The starting design was a 90-residue helical minibinder, modelled against the strands and adjoining loops of a bacterial DUF1508 domain-containing protein.

Target sequence: MFELYQSENNQKFYFNLKAKNGQIIMSSQGYADKSGAKNGIESCKKNSTDDSKFERKTAKNGKFHFNLKAGNGQIIGSSQMYASEAGMENGIESVKKNAGNAEVKDLTE

Starting binder sequence: SDEAQEEAQVDILLNQFDIAMKKFKKDGNGEAIEDVLEMMLTADISIDAKKKMAKKQKKRYIKTFPKDKDMIEEIFDEGQEDIEELDALQ

Computed backbone of the complex, before any changes:
Amino acid sequence: MFELYQSENNQKFYFNLKAKNGQIIMSSQGYADKSGAKNGIESCKKNSTDDSKFERKTAKNGKFHFNLKAGNGQIIGSSQMYASEAGMENGIESVKKNAGNAEVKDLTE
Amino acid sequence: SDEAQEEAQVDILLNQFDIAMKKFKKDGNGEAIEDVLEMMLTADISIDAKKKMAKKQKKRYIKTFPKDKDMIEEIFDEGQEDIEELDALQ
């Protein structure tokens, strides 16, 4: 499930992809308006089926995370930190499994 | 553009700080905050952007959780030291 919210930090709109257990598996970039965030959700759905769009990263502290990128190289969103590569790869598979037909819950309504 | 990419990374980090704040509110565990600071340290954004973000988020977290001021200061002070260390290598 995607959750769409507006951040008090900068008043921009964001979406987060949640797994069925309620865990956030990917957090979006910011959008100036709700329609932009909804277009970002569609970009997430489109690109999440393509493994080459996932950028795998190792942080300085040895933890792992990934970015999902659009075809133009823009970052659509990022994962949270994982303690292992296997955990990160399971997170990527969770995005691939959950994004395509996920419903959108608009928390601003 | 490079400006658009930097803005996107800043925006992602701000979303991550919002998420970490909600987690901290639920369980008092500072690890979520430390993880976002580590993501910020490795992000392809300017040193100045990292310093400004860490300073603003530190104030925001202390305002939101005044009872946890000492823990929050320790977490953000460590992150700011890491930024200064990275700055010194540039």

Binder helix 1 supplied most of the interface. Its Asp11 paired with target Lys12, Ile12 lay against target Gln29, Ile75 and Gly77, and Asn15 and Asp18 formed hydrogen bonds around target Tyr5. On helix 2, Glu31 and Asp35 made salt bridges to target Lys63. All structures and outcomes described here were computed, and none was measured in an experiment.

The first candidate carried tryptophan in place of binder Gln5, glutamine in place of Asn15 and threonine in place of Lys23, and the result was a loss in predicted binding relative to the parent sequence, meaning the best design so far. Trp5 traded a hydrogen bond to the target Gly73 backbone for contact with Gln74 and Ile75. The longer Gln15 lost the bond to target Asn16, and binder Asp18 lost its bonds to target Tyr5 and Ser7. This disturbed network may explain the loss, although no mutation was isolated.

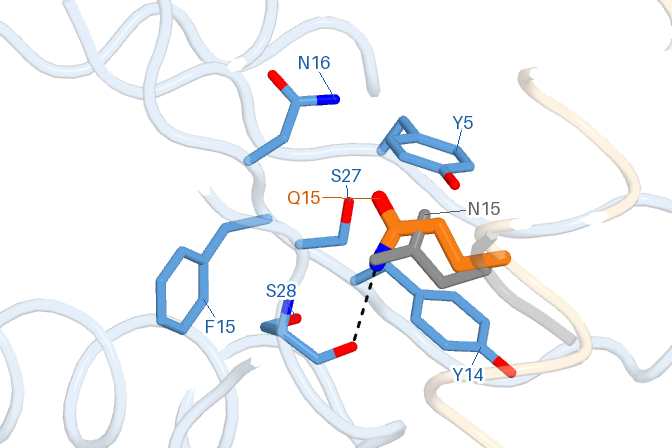
Glutamine (orange) in place of binder Asn15 (gray), with target residues including Tyr5, Tyr14, Asn16 and Ser28 in blue. Dashes in these pictures mark polar contacts in a single prediction; a bond that most other predictions lack is treated as absent in the text.

When isoleucine in place of Asp11, aspartate in place of Asn15 and glutamine in place of Glu31 were introduced into the parent sequence, predicted binding was greatly weakened. The binder could not be placed reliably, so its new contacts were unknown. Chemically, neither Ile11 nor Gln31 could have preserved the former salt bridges to target Lys12 and Lys63.

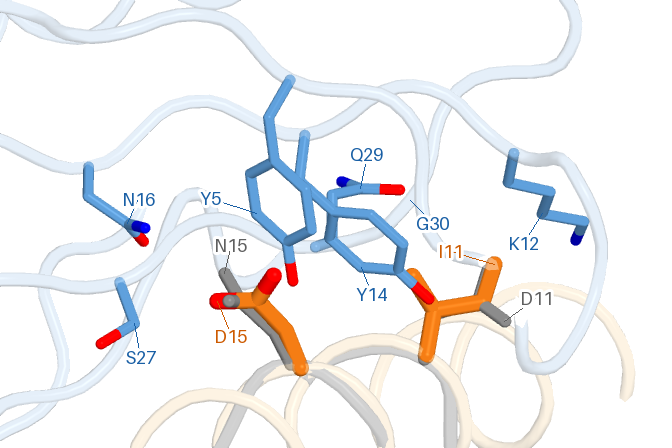
Isoleucine in place of Asp11 and aspartate in place of Asn15, superimposed on the parent pose near target Tyr5, Lys12, Tyr14 and Asn16.

A candidate with leucine in place of Ile12 and lysine in place of Asp35 was predicted to be much the weaker binder. Leu12 left target Ile75 and reached Ser28 and Ser78, while binder Gln9 also lost Ile75. Lys35 gave up contact with target Lys63 and Met81. Either the altered packing or the charge reversal could have been responsible.

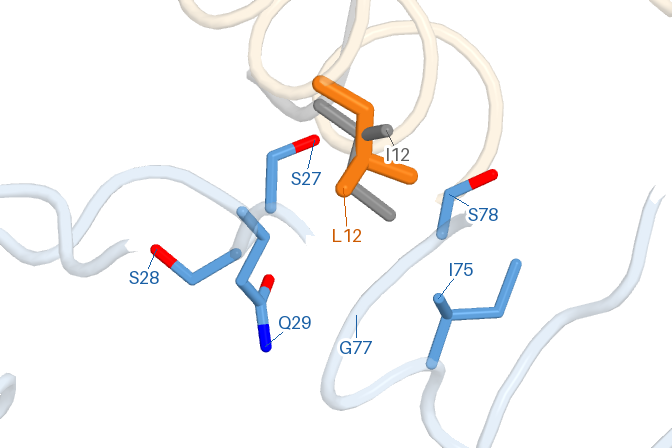
Leucine in place of binder Ile12, near target Ser28, Gln29, Ile75, Gly77 and Ser78.

With valine in place of binder Ile12, the modelled complex seemed more tightly bound. Valine, one carbon smaller but still branched at the beta carbon, stayed against target Gln29 and Ile75 and withdrew from Gly77. Binder Ala8 gained contact with target Gln74, though Gln5 and Asp18 of the binder each lost a hydrogen bond. The smaller side chain may have let the helix sit more comfortably, and Val12 was carried forward.

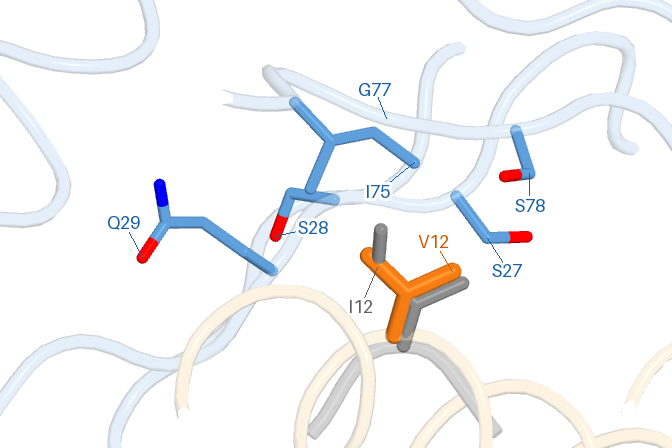
Valine in place of binder Ile12, near target Gln29, Ile75 and Gly77.

Computationally, the binder carrying serine in place of Leu14 bound comparably to the parent sequence. Leucine had only grazed target Asn9, Asn10 and Tyr14, and serine remained in marginal contact with the latter two. The position appeared to contribute little, and Leu14 was kept.

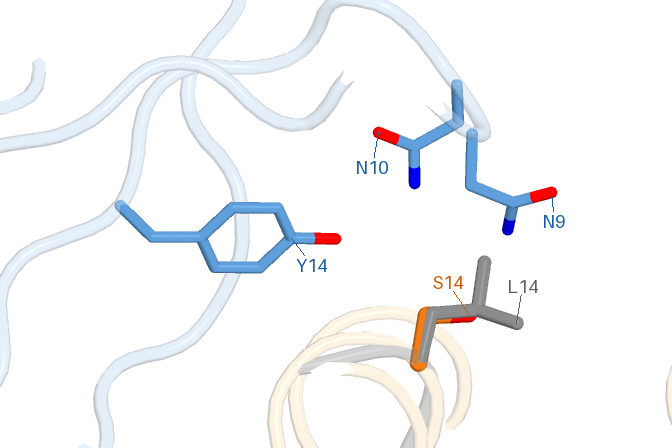
Serine in place of binder Leu14, beside target Asn9, Asn10 and Tyr14.

With tryptophan in place of both Asp11 and Asn15 of the binder, predicted affinity fell sharply. Trp11 still touched target Lys12 but could not form a salt bridge, and binder Glu7 lost its own bridge to that lysine. Trp15 kept a hydrogen bond to target Asn16 but lost those to Tyr5 and the Ser28 backbone. Large aromatic rings seemed a poor substitute for these short polar side chains.

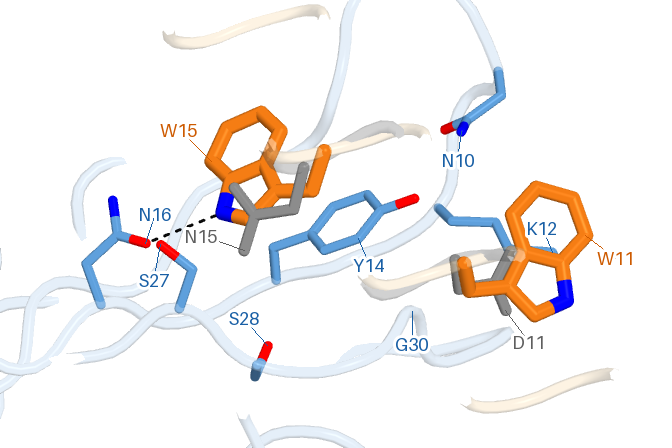
Tryptophan in place of binder Asp11 and Asn15, among target Asn10, Lys12, Tyr14, Asn16 and Ser27.

Predicted binding was next examined for alanine in place of binder Asp35, and the result was parity with the parent sequence. Alanine reached neither target Lys63 nor Met81, and the bridge from binder Glu31 to Lys63 also disappeared. Binder Asp18 and Glu38 gained hydrogen bonds to target Asn9 and Asn61, respectively. The Lys63 bridges thus appeared dispensable or readily compensated, but Asp35 stayed.

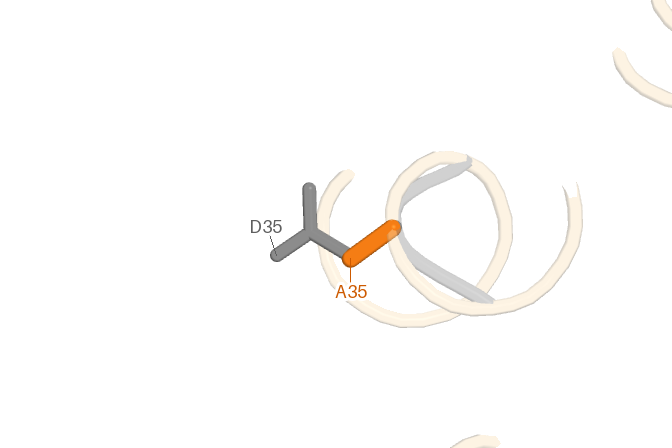
Alanine in place of binder Asp35, with the parent superimposed on the new pose and no target residue near enough to draw.

Introducing glutamine in place of both Asn15 and Asp18, with leucine in place of Lys23, severely weakened the binder's predicted hold on the target. In the parent sequence, Asn15 had hydrogen-bonded to target Tyr5, Asn16 and Ser28, Asp18 to target Tyr5 and Ser7, and Lys23 to target Gln80. No dependable placement emerged for the candidate, so a poor fit of the longer glutamines remained only a plausible explanation.

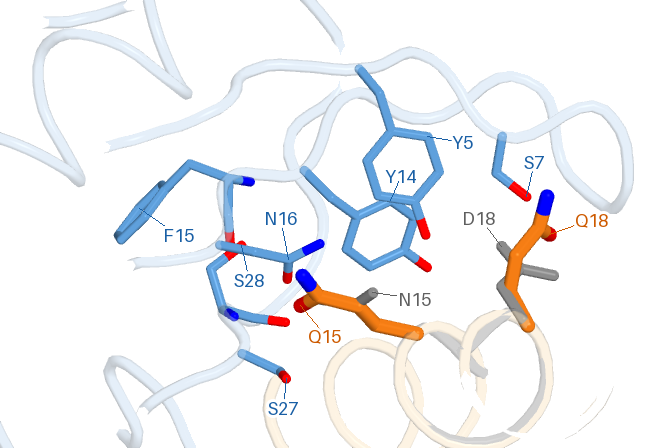
Glutamine in place of binder Asn15 and Asp18, superimposed on the parent pose near target Tyr5, Ser7, Asn16 and Ser28.

The candidate with glutamate in place of both Ala8 and Asp11 was computed to be a far weaker binder than the parent sequence. Glu8 added hydrogen bonds to target Gln74 and the Ile75 backbone, and Glu11 retained the salt bridge to target Lys12. However, Glu11 no longer packed against target Tyr14, despite hydrogen-bonding to it, and binder Val12 lost target Ile75. Crowding by the longer acids was possible, but the contacts did not clearly explain so large a loss.

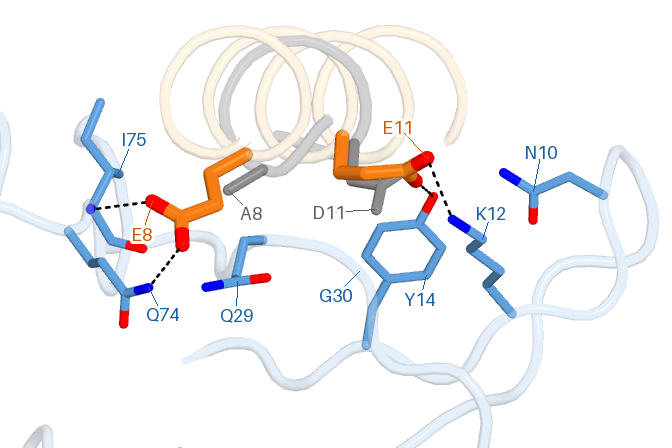
Glutamate in place of binder Ala8 and Asp11, near target Lys12, Tyr14, Gln29, Gln74 and Ile75.

With histidine in place of Gln16 and leucine in place of both Met21 and Gln80 of the binder, the modelled complex appeared more tightly bound. Gln16 had bonded to the backbone of target Ser78 and Ser79. His16 hydrogen-bonded to both residues and also rested against target Ser27 and Gln80, while neither leucine made lasting target contact. A ring offering both packing and polar bonds was the likeliest explanation, though it was not tested alone. All three mutations were carried forward.

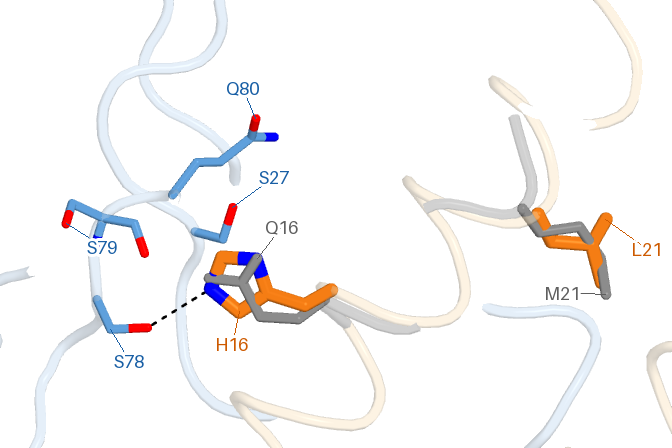
Histidine in place of binder Gln16 and leucine in place of Met21, with target Ser27, Ser78, Ser79 and Gln80.

In the computation, the binder carrying methionine in place of Glu38 bound about as well as the parent sequence. This helix 2 glutamate had hydrogen-bonded to the backbone of target Lys60 and Asn61. Methionine lost those bonds but extended its packing from target Asn61 and Met81 to Ala59 and Lys60. The exchange appeared even and was not adopted.

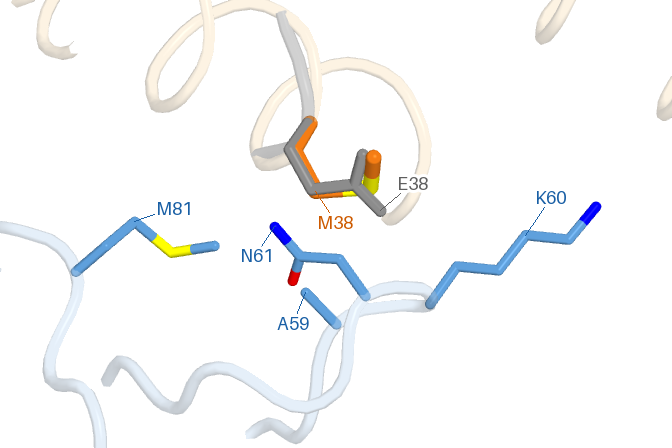
Methionine in place of binder Glu38, near target Ala59, Lys60, Asn61 and Met81.

With leucine in place of binder Val12, expected affinity went down steeply. Leucine kept target Gln29 and Ile75 and extended to Gly77 and Ser78, but binder Ala8 and Asp11 both lost their packing against target Gln29, and His16 lost target Gln80. This single mutation suggested that leucine's size and branching displaced neighbouring parts of the helix, consistent with the earlier Leu12 candidate and the advantage of valine over isoleucine.

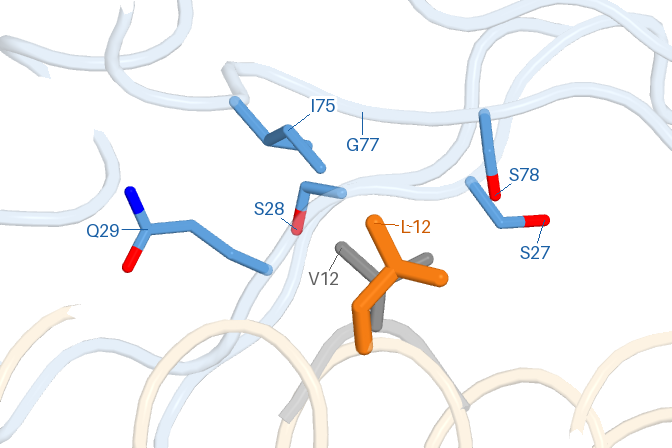
Leucine in place of binder Val12, near target Gln29, Ile75, Gly77 and Ser78.

Binding was modelled for aspartate in place of binder Asn29 together with methionine in place of Glu38, and the result matched the parent sequence. Position 29, in a binder loop, had no persistent target contact with either side chain. Met38 again exchanged backbone hydrogen bonds for packing, here against target Lys60, Asn61 and Met81. The parent sequence was retained.

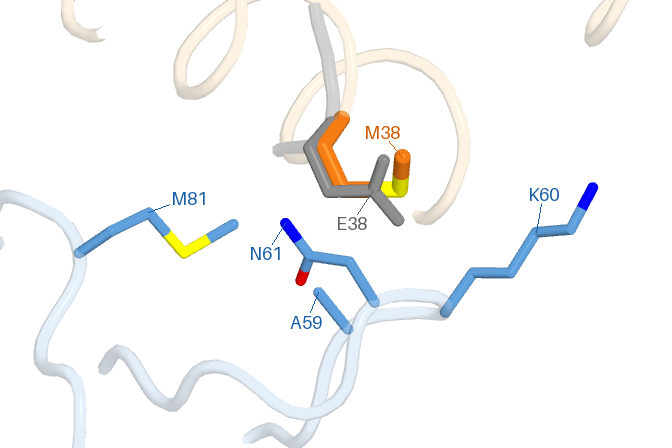
Methionine in place of binder Glu38, shown with target Ala59, Lys60, Asn61 and Met81.

When methionine in place of Glu38 and aspartate in place of Glu78 were introduced into the parent sequence, predicted binding was left essentially unchanged. Met38 lay against target Lys60, Asn61 and Met81 without the glutamate's hydrogen bonds. The helix 4 mutation shortened an acid that did not engage the target, and the pair was set aside.

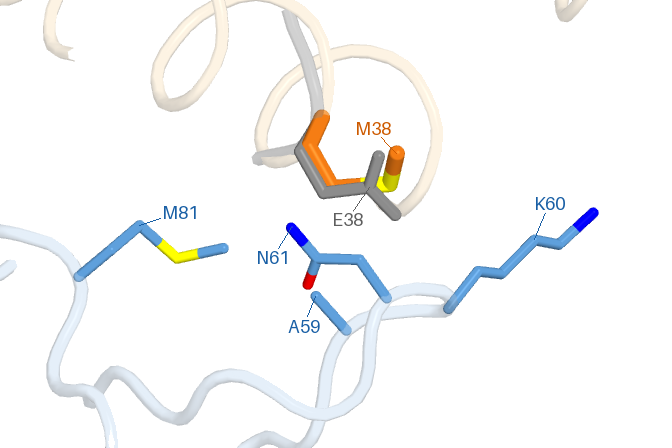
Methionine in place of binder Glu38, beside target Ala59, Lys60, Asn61 and Met81.

A candidate built with methionine in place of both Glu38 and Lys50 was predicted to be the stronger binder. Met38 touched only target Asn61, and position 50, on helix 3, made no consistent target contact before or after. Elsewhere, binder Thr42 gained a backbone hydrogen bond to target Lys57, and binder Asp82 a salt bridge to target Lys60. Because Met38 alone had been neutral, Met50 probably contributed indirectly, by itself or with Met38, perhaps by shifting how the helices sat. Both mutations were carried forward.

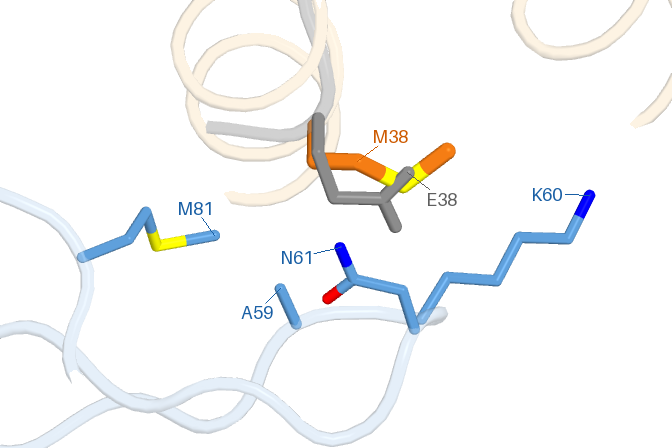
Methionine in place of binder Glu38, with target Ala59, Lys60, Asn61 and Met81 nearby.

Computationally, the binder with leucine in place of Met38 bound on a par with the parent sequence. Both hydrophobic side chains touched only target Asn61, which suggested that they filled the same modest role. Met38 was kept.

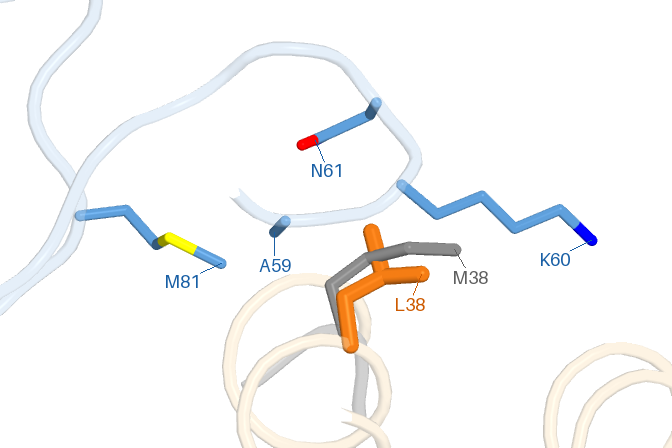
Leucine in place of binder Met38, near target Ala59, Lys60, Asn61 and Met81.

The best design overall therefore carried Val12, His16, Leu21, Met38, Met50 and Leu80. It was predicted to bind far better than the starting design, and its interface was modelled with confidence.

Final binder sequence: SDEAQEEAQVDVLLNHFDIALKKFKKDGNGEAIEDVLMMMLTADISIDAMKKMAKKQKKRYIKTFPKDKDMIEEIFDEGLEDIEELDALQ

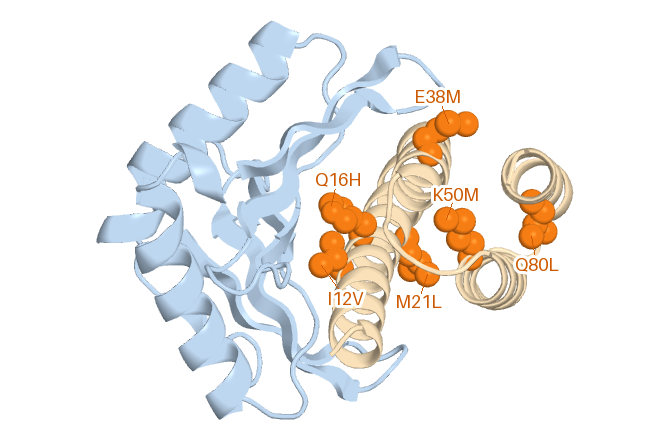
The final complex, with the target in pale blue, the binder in pale orange and the side chains that differ from the start as orange spheres.

The predictions favored a binder whose first helix carried the interface through closely fitting side chains. They preferred aspartate at binder position 11 against target Lys12 and Tyr14, asparagine at 15 bonded to target Tyr5, Asn16 and Ser28, and aspartate at 18 beside target Tyr5 and Ser7. Every candidate that altered these positions fared worse, although each carried several mutations. Small, beta-branched valine best suited position 12, and histidine at 16, introduced with two leucines away from the interface, appeared to suit target Ser27, Ser78 and Ser79.

Helix 2 was more tolerant, accepting alanine at 35 and glutamate, methionine or leucine at 38, while the best design also paired binder Asp82 and Glu85 with target Lys60. The predictions argued against leucine at 12 and against longer or bulkier side chains at 11, 15 and 18, even where a replacement made new contacts of its own.